Researcher: How does an antibody grip a site made largely of loops, where exposed backbone and charged groups sit beside small hydrophobic patches? The target is the nif-specific ferredoxin III from Candidatus Woesearchaeota.

Its sequence is: MAELSIISLKVQTSITKAGKLWIPKYFLGCDEDKCISCGQCVQTCPRGVLKLDRIGTRIVSTISDPDNCIGCTACMNACKNQCIICAAKRL

The starting antibody Fv is: VH: EVQLQQSGAELVKPGASVKLSCKASGYTFTSYYMHWVKQRPGQGLEWIGLIVPSYGATYYNEKFKTRATLTVDKSSSTAYMQLSSLTSEDSAVYYCARSSTRSPYMGMDVWGTGTTVTVSS VL: QIVLTQSPALMAASPGEKVTITCSVSSSSSDKSLHWYQQKSETSPKPWIYGASNLASGVPIRFSGSGSGTSYSLTISSLEAEDAATYYCQQSSSQTDTFGGGTKLEIK

This is the structural model for those sequences.
């Protein structure tokens, strides 16, 4: 990617069972202004680490067990309002 | 036209349960939280709780958490509140009211017609 | 749980008078989460003011809202007979939504 060629970023990588390299991107947060409480991110998480929390007026996606997040980005991809922020872990 | 149509008046005995309905029309049901609010005769408003219709998550006032159950039927755009172990203190008008999931800071912008529950021996 | 205290609980005023109703909140909260409703006898509450200062649709411009932190008010610049009602403040910035006890406004 053009971004990678301009700035060398050292990030955690992983390997599939077939030996292919990939970059896990872990849940960092939810943009509260975009979240509509639909729950798609919670339902799609394969590790069950997300929940909808009431934080004042807002009901938004939060992570209850960050150490169990595998960095698959299923939550980000399921979010129709692009609320979920996932990022690679820097080394 | 946005409407919240509530079920008719209920006359019930102490110790019984009641299930109230609130039918939404004129808008996308899953784009709004649904609140329930109690008002005893001559008294103020008391929040019971809310339900997120798209997901079914519920959040309750602690005073009602053990006796109130909020549910929805998305296919009929209808919200329900069941209240159990009724006493005379539960004689009130019960309102449903919506608030936007996209603009939650605009308050409860549409209120239902209210259902009167009378608990008498 | 956040407690809302309205003052006065009951008041009467003459047509044309300036009326101010207050709502004190037990913990500082966002003014975006403070709302007012008007309720007339035997009817559902109506949205009146949202986010402390924004008039709901159809609300006459003689109404205004102000405040921040723990102190909010609803003001009627020149009272009209149709303004006789009970006014409730409400907050939605905590885990439990709460209403004030109401201010019943009567016409002299």
């Amino acid at each position: 990617m053009a971004e990678l060629s301009i700035i060398s970023l050292k990030v955690q990588t992983s390997i599939t069972k077939a030996g292919k390299l990939w970059i896990p991107k872990y849940f960092l947060g939810c943009d509260e202004d975009k979240c509509i409480s639909c729950g798609q991110c919670v339902q799609t998480c394969p590790r069950g680490v997300l929940k909808l929390d009431r934080i004042g007026t807002r009901i938004v996606s939060t992570i209850s067990d960050p150490d169990n997040c595998i960095g698959c980005t299923a939550c980000m991809n399921a979010c129709k309002n692009q609320c979920i922020i996932c990022a690679a872990k820097r080394l | 036209e946005v409407q919240l149509q509530q079920s008719g008046a209920e006359l019930v005995k102490p110790g019984a349960s009641v299930k109230l309905s609130c039918k939404a029309s004129g808008y996308t049901f899953t784009s709004y939280y649904m609140h329930w609010v109690k008002q005893r005769p001559g008294q103020g408003l008391e929040w019971i709780g809310l339900i997120v219709p798209s997901y079914g998550a519920t959040y309750y006032n602690e005073k009602f958490k053990t006796r109130a159950t909020l549910t929805v039927d998305k296919s009929s755009s209808t919200a329900y509140m069941q209240l159990s172990s009724l006493t005379s203190e539960d004689s009130a008008v019960y309102y449903c009211a919506r608030s936007s999931t996209r603009s939650p800071y605009m308050g409860m912008d549409v209120w239902g017609t209210g259902t009167t529950v009378t608990v008498s021996s | 749980q956040i407690v809302l205290t309205q003052s006065p609980a009951l008041m009467a005023a003459s047509p044309g008078e300036k009326v101010t109703i207050t709502c004190s909140v037990s913990s500082s909260s966002s003014d975006k989460s403070l709302h007012w409703y008007q309720q007339k006898s035997e009817t559902s509450p109506k949205p009146w003011i949202y986010g402390a200062s924004n008039l709901a649709s159809g609300v006459p411009i003689r109404f205004s809202g102000s405040g921040s932190g723990t102190s909010y008010s609803l003001t009627i610049s020149s009272l009209e007979a149709e303004d006789a009602a009970t006014y409730y403040c409400q907050q939605s910035s905590s885990q439990t939504d709460t209403f004030g006890g109401g201010t019943k406004l009567e016409i002299k």

Modeller: The structures and outcomes here are all computed predictions, untested by experiment. Numbering runs sequentially along each chain. Initially, heavy-chain Tyr33, Leu50, Val52 and Tyr59 surround target Ile59, while heavy-chain Tyr33 and Ser54 hydrogen-bond to target Ser37. CDR-H3 rests on target Ile36 and Thr57, and light-chain Asp97 forms a salt bridge with target Arg54.

Researcher: What comes of heavy-chain Tyr33→Asn + Ser54→Arg with light-chain Ser93→Pro + Asp97→Phe?

Modeller: Predicted binding is much weaker than at the start, with no reliable pose. The mutations replace both hydrogen-bond partners of target Ser37 and remove the charge facing target Arg54; either change could be responsible.

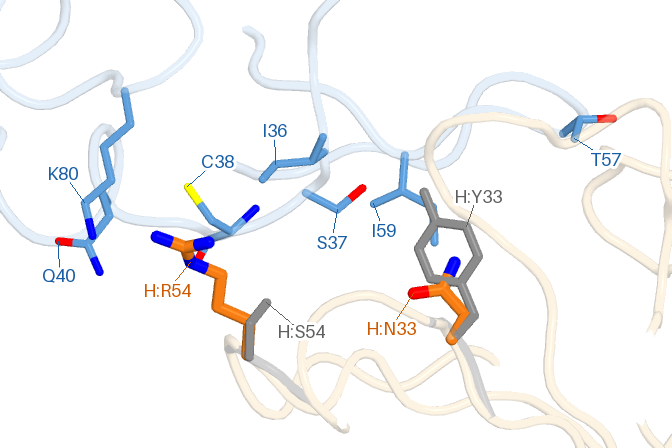
Heavy-chain Tyr33→Asn + Ser54→Arg overlaid on the earlier pose near target Ser37 and Ile59, with old side chains gray, new ones orange and target residues blue. The close-ups each come from a single predicted structure, whose polar contacts are dashed; only those that persist from model to model count as bonds in the text.

Researcher: And heavy-chain Tyr105→Phe with light-chain Ser93→Asp + Asp97→Asn?

Modeller: Predicted affinity decreases sharply, and the antibody cannot be placed confidently. Heavy-chain Tyr105 originally lies against target Thr57, and phenylalanine keeps its ring. The likelier cost is neutralizing light-chain Asp97, since asparagine cannot form the salt bridge.

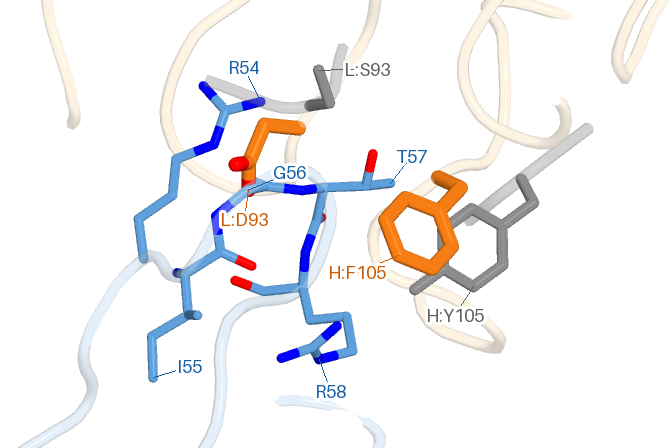
Heavy-chain Tyr105→Phe and light-chain Ser93→Asp overlaid on the earlier pose near target Gly56 and Thr57.

Researcher: What about heavy-chain Tyr55→Phe + Thr101→Val with light-chain Ser93→Asn?

Modeller: The modelled interaction gets stronger, and this design becomes the current lead. In CDR-H2, Phe55 still covers target Gly39, Val42, Gln43 and Leu52, adding Cys38. In CDR-H3, Val101 stays on target Ile36. Each sheds a hydroxyl, which plausibly suits these largely nonpolar patches, although their contributions cannot be separated. Light-chain position 93 remains peripheral.

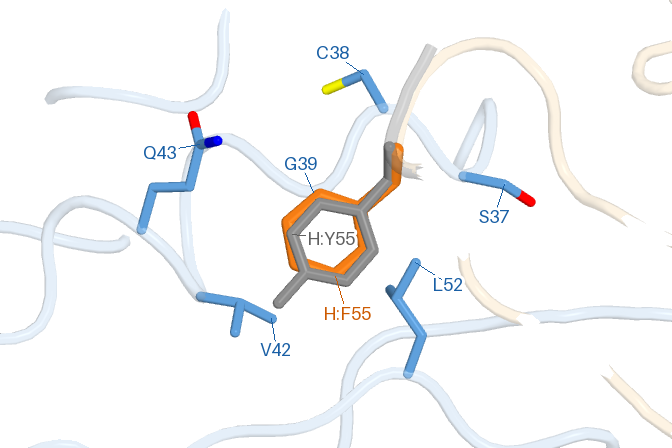
Heavy-chain Tyr55→Phe beside target Cys38, Gly39, Val42 and Leu52.

Researcher: How does heavy-chain Pro104→His with light-chain Ser92→Ala + Ser94→Asp + Gln95→Glu compare?

Modeller: Predicted affinity is lower than the current lead's. Heavy-chain His104 gains a hydrogen bond to target Arg58, and light-chain Asp94 one to target Gly56. However, light-chain position 95 loses its backbone bond to target Arg54, and heavy-chain Tyr105 leaves target Thr57. The gains apparently do not cover the costs.

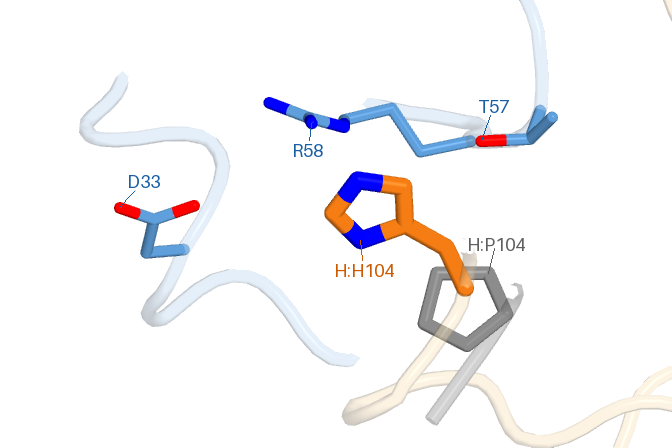
Heavy-chain Pro104→His near target Asp33, Thr57 and Arg58.

Researcher: What happens with heavy-chain Leu50→Gly + Val52→Asn + Tyr59→Phe?

Modeller: The calculation strongly disfavors it and gives no dependable pose. All three original CDR-H2 residues touch target Ile59. Glycine and asparagine probably strip away its hydrophobic cover, while phenylalanine lacks the hydroxyl for bonding to the backbone of target Leu52.

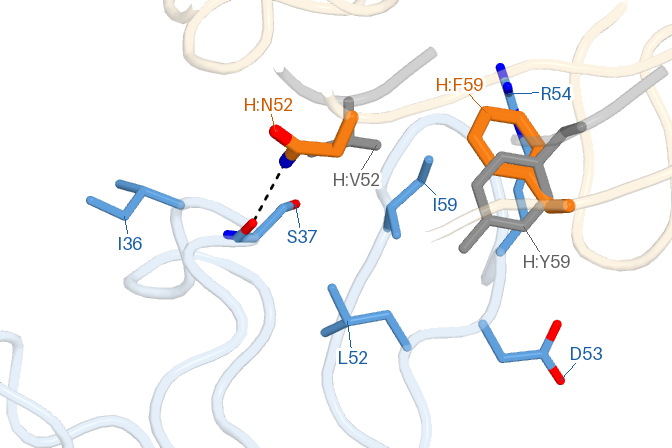
Heavy-chain Tyr59→Phe + Val52→Asn with target Ser37, Leu52 and Ile59.

Researcher: And heavy-chain Val52→Pro + Tyr59→Gln + Val101→Ala?

Modeller: Predicted binding is far weaker, again without a trustworthy pose. Proline may distort CDR-H2, glutamine removes the ring lying against target Arg54 and Ile59, and alanine offers target Ile36 less surface.

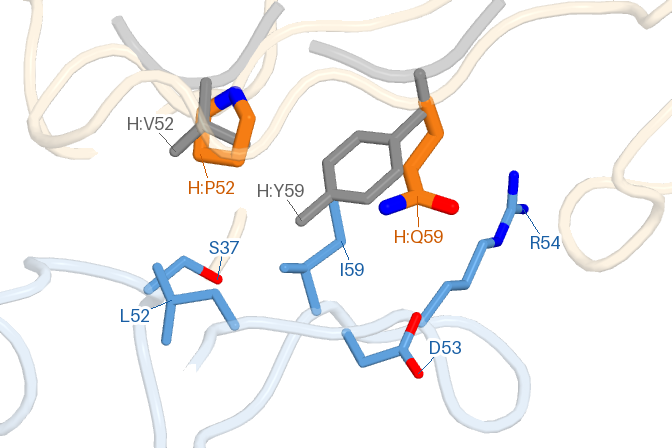
Heavy-chain Tyr59→Gln + Val52→Pro near target Ser37, Arg54 and Ile59.

Researcher: What about heavy-chain Pro104→Lys + Gly107→Leu with light-chain Leu34→Phe + Ser92→Ala?

Modeller: Predicted affinity increases, and all four mutations enter the current lead. Where proline simply rests on target Thr57 and Arg58, heavy-chain Lys104 makes a salt bridge to target Asp33 and a backbone hydrogen bond to Thr57. Heavy-chain Met106 settles onto target Thr57 and Ile59, while light-chain position 92 gives up its bond to Thr57. Heavy-chain Leu107 and light-chain Phe34 make no lasting target contact, so any contribution is probably through loop shape.

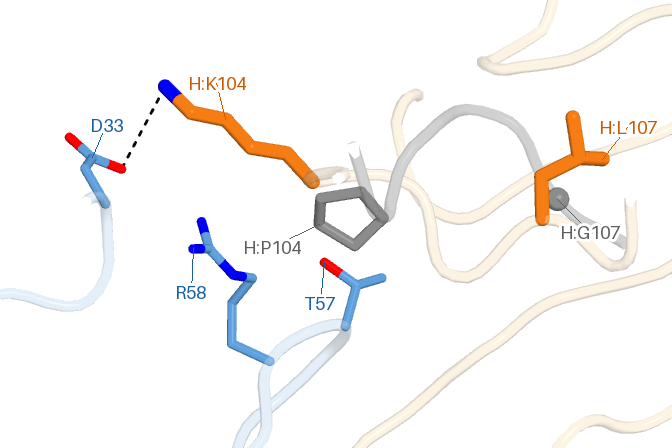
Heavy-chain Pro104→Lys + Gly107→Leu with target Asp33, Thr57 and Arg58.

Researcher: How does heavy-chain Ser54→Ile + Lys104→Arg with light-chain Ser33→Pro fare?

Modeller: The modelled interaction gets weaker. Heavy-chain Ile54 touches target Cys38 but loses the bond to Ser37. The new arginine pairs with target Glu32 and Asp33, yet also approaches the positive Arg58, which may offset that attraction. Light-chain Pro33 leans on target Thr57, while heavy-chain Met106 leaves target Ile59.

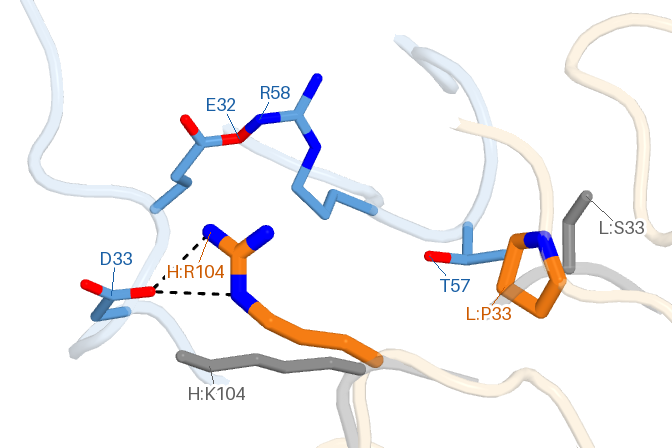
Heavy-chain Lys104→Arg and light-chain Ser33→Pro near target Glu32, Asp33, Thr57 and Arg58.

Researcher: And heavy-chain Ser54→Gly + Tyr59→Leu with light-chain Ser33→Arg + Thr96→Asn?

Modeller: Predicted affinity is much lower, and the pose is unresolved. The original light-chain residues only graze the target, so suspicion falls on losing the heavy-chain hydroxyls that bond to the target backbone at Ser37 and Leu52.

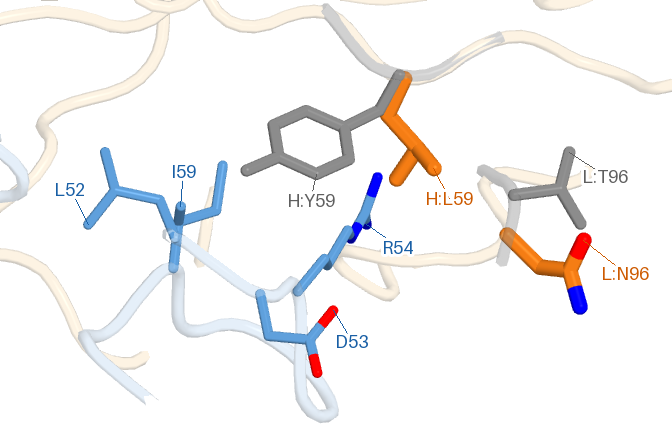
Heavy-chain Tyr59→Leu and light-chain Thr96→Asn overlaid on the earlier pose near target Leu52, Arg54 and Ile59.

Researcher: What follows from heavy-chain Ser54→Phe + Val101→Pro + Lys104→Pro with light-chain Ser94→Lys?

Modeller: Much weaker predicted binding. Heavy-chain Pro101 still meets target Ile36, but Pro104 forfeits the links to target Asp33 and Thr57. Heavy-chain Phe54 trades a hydrogen bond for contact with target Cys38 and Gln40, and light-chain position 94 loses its bond to target Gly56. Packing seems a poor substitute for these polar links.

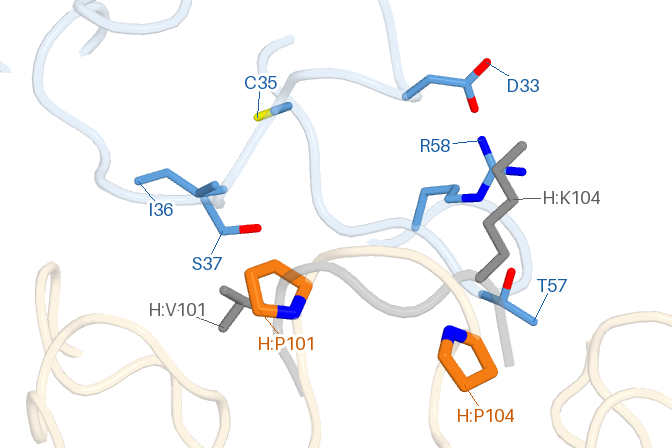
Heavy-chain Val101→Pro + Lys104→Pro with target Asp33, Ile36 and Thr57.

Researcher: What about heavy-chain Val101→Arg with light-chain Lys32→Ser + Ala92→Val + Ser94→Asp?

Modeller: This design is disfavored by the calculation. Heavy-chain Arg101 adds a hydrogen bond to the backbone of target Ile36, light-chain Val92 and Asp94 press against target Thr57 and Ile55 respectively, and light-chain position 32 stays out of contact. Heavy-chain Val52 slips off target Ser37, but the contacts do not clearly explain the result.

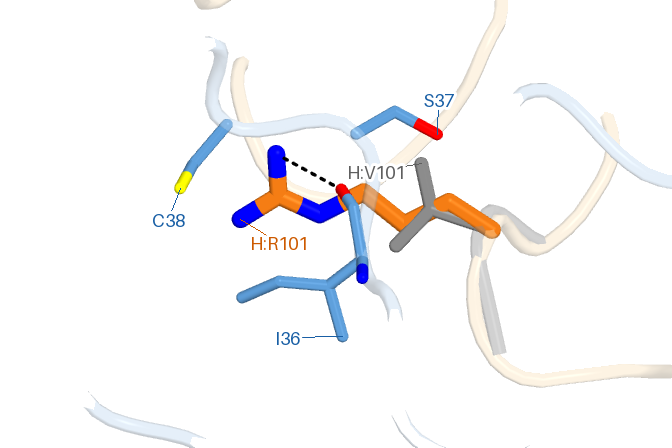
Heavy-chain Val101→Arg beside target Ile36, Ser37 and Cys38.

Researcher: And heavy-chain Ser54→Gly + Phe55→Tyr + Tyr59→Lys?

Modeller: Predicted affinity decreases greatly. Heavy-chain Tyr55 covers much the same patch as phenylalanine, and Lys59 gains a salt bridge to target Asp53. That apparently cannot make up for the lost bonds to the target backbone at Ser37 and Leu52, together with the missing ring against target Ile59.

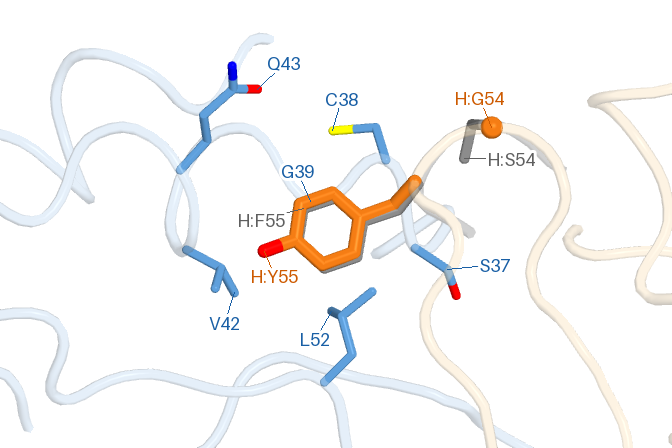
Heavy-chain Phe55→Tyr + Ser54→Gly near target Ser37, Val42 and Leu52.

Researcher: How does heavy-chain Ser31→Asp + Ala57→Ser with light-chain Ser29→Val do?

Modeller: Predicted binding is stronger, making this the current lead. The contacts offer no clear reason: heavy-chain position 57 only brushes target Leu52 before and after, and the other two positions have no persistent target contact. Elsewhere, a backbone bond to target Arg54 shifts from light-chain Asn93 to Ala92, and light-chain Ser94 releases target Gly56.

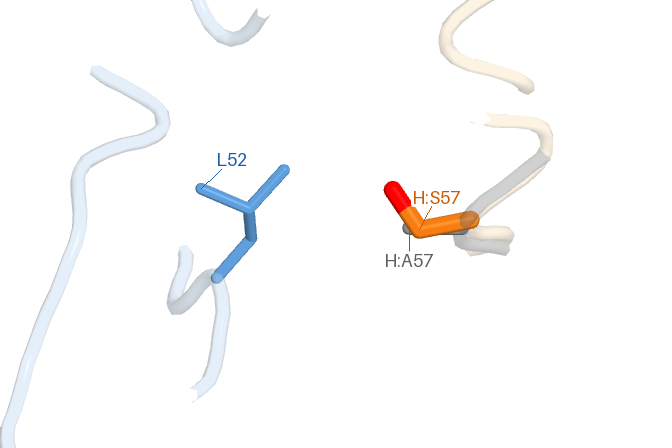
Heavy-chain Ala57→Ser beside target Leu52.

Researcher: What happens with heavy-chain Phe55→Tyr + Tyr59→Ile + Ser103→Gly?

Modeller: Predicted affinity is lower. The ring at heavy-chain position 55 keeps its partners, and Gly103 gains a backbone bond to target Arg58. The new isoleucine preserves contact with target Arg54 and Ile59 but cannot hydrogen-bond to Leu52, suggesting that tyrosine supplies more than bulk here.

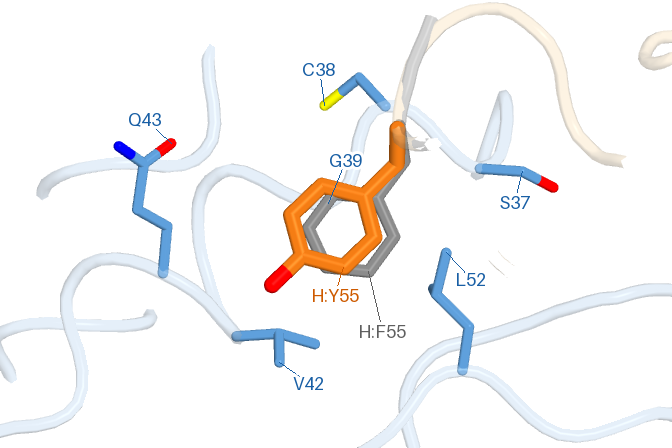
Heavy-chain Phe55→Tyr near target Gly39, Val42 and Leu52.

Researcher: And heavy-chain Tyr33→Thr + Val52→Ile + Phe55→Gln?

Modeller: The modelled interaction gets much weaker. Threonine and isoleucine still reach target Ile59, but both positions lose Ser37. Glutamine bonds to the backbone of target Gly39 while leaving Val42. Heavy-chain Leu50 and Tyr59 also come off target Ile59, so this cluster seems sensitive to side-chain shape.

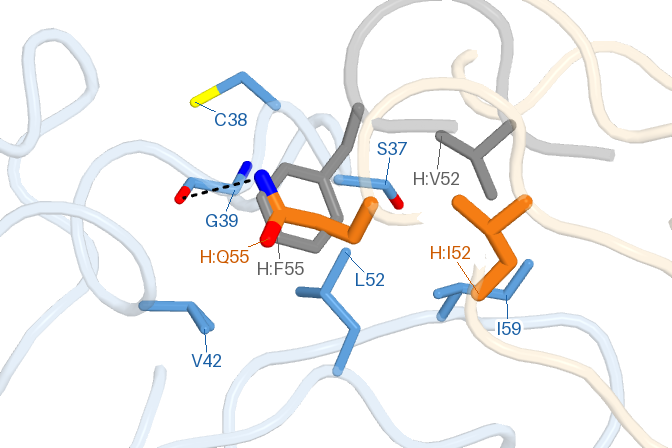
Heavy-chain Phe55→Gln + Val52→Ile with target Ser37, Gly39, Val42 and Ile59.

Researcher: What about heavy-chain Val101→Glu with light-chain Ser33→Thr + Ala92→Asp + Asp97→Trp?

Modeller: It is heavily disfavored by the calculation, and no convincing pose emerges. Tryptophan removes the charge paired with target Arg54, and glutamate puts a charge where valine meets the hydrophobic target Ile36. Both are plausible costs, and the new aspartate in CDR-L3 does not rescue the design.

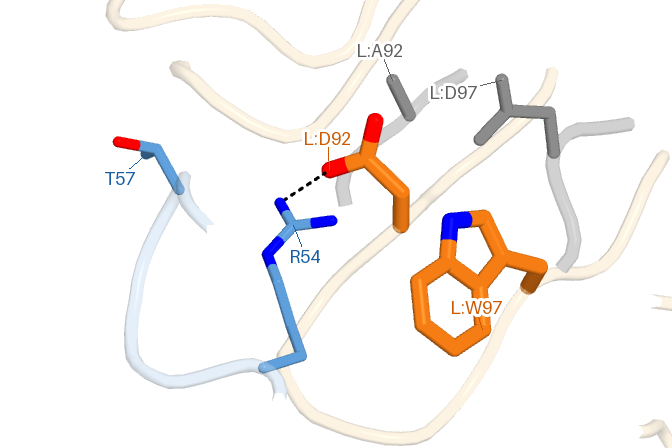
Light-chain Ala92→Asp + Asp97→Trp near target Arg54 and Thr57.

Researcher: How does heavy-chain Val52→Leu + Ser54→Tyr with light-chain Asn93→His compare?

Modeller: Predicted binding is far weaker. Heavy-chain Leu52 keeps target Ser37 but loses Ile59, and heavy-chain Tyr54 merely skims target Cys38 and Gln40 instead of bonding to Ser37. Light-chain position 93 stays marginal. Larger side chains probably fit this part of CDR-H2 poorly.

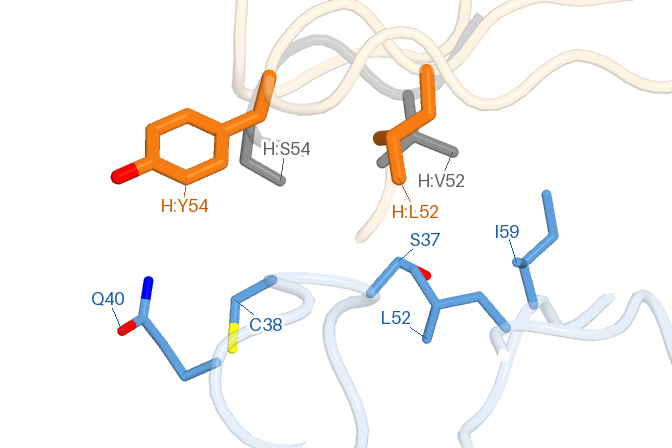
Heavy-chain Val52→Leu + Ser54→Tyr with target Ser37, Cys38, Gln40 and Ile59.

Researcher: And heavy-chain Tyr33→Ile + Phe55→Arg + Ser57→Asp?

Modeller: Predicted affinity decreases steeply. Isoleucine retains target Ile59 but loses the hydrogen bond and packing with Ser37. Arginine lies along target Cys38, Gly39 and Val42 but misses Leu52, which aspartate hardly reaches. Heavy-chain Val52 also leaves target Ser37, so a loosened hold on that serine is a likely cause.

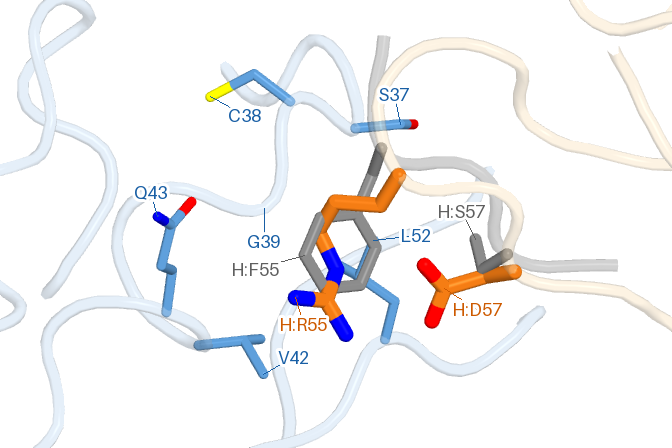
Heavy-chain Phe55→Arg + Ser57→Asp near target Gly39, Val42 and Leu52.

Researcher: Which design comes out best overall?

Modeller: The one combining heavy-chain Ser31→Asp + Tyr55→Phe + Ala57→Ser + Thr101→Val + Pro104→Lys + Gly107→Leu with light-chain Ser29→Val + Leu34→Phe + Ser92→Ala + Ser93→Asn. Its predicted binding is much stronger than the starting design's, with moderate confidence in the interface.

Its sequence is: VH: EVQLQQSGAELVKPGASVKLSCKASGYTFTDYYMHWVKQRPGQGLEWIGLIVPSFGSTYYNEKFKTRATLTVDKSSSTAYMQLSSLTSEDSAVYYCARSSVRSKYMLMDVWGTGTTVTVSS VL: QIVLTQSPALMAASPGEKVTITCSVSSSVSDKSFHWYQQKSETSPKPWIYGASNLASGVPIRFSGSGSGTSYSLTISSLEAEDAATYYCQQANSQTDTFGGGTKLEIK

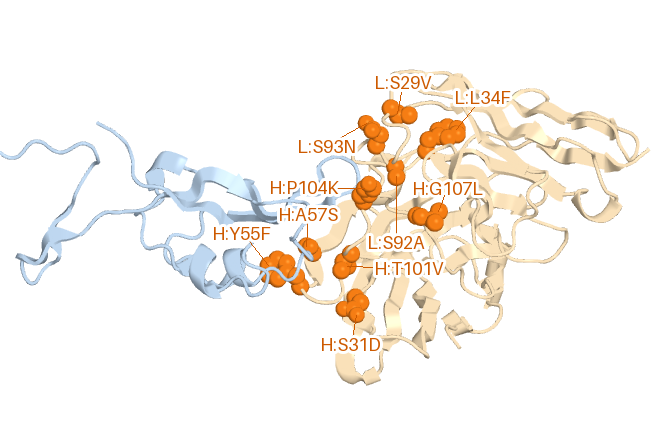
The whole final complex, with the target pale blue, the antibody pale orange and side chains that differ from the start as orange spheres.

Researcher: So what does this target want from a binder?

Modeller: The mutations come in groups, so individual preferences are inferences. The predictions favor a snug hydrophobic cluster around target Ile59, made of heavy-chain Tyr33, Leu50, Val52, Tyr59 and Met106. They favor hydroxyls on heavy-chain Tyr33 and Ser54 for target Ser37, another on heavy-chain Tyr59 for the backbone of target Leu52, and the negative charge of light-chain Asp97 opposite target Arg54.

Around that core, they favor nonpolar heavy-chain Phe55 over target Gly39, Val42 and Leu52, and heavy-chain Val101 on target Ile36. Heavy-chain Lys104 supplies a backbone bond to target Thr57, though its salt bridge is not among the best design's contacts.

The changes to avoid, on these predictions, are neutralizing light-chain Asp97, replacing heavy-chain Tyr33 or Tyr59, enlarging heavy-chain Val52 or Ser54, and placing a charge at heavy-chain position 55 or 101. A new salt bridge or hydrogen bond does not appear to repay the loss of these core contacts.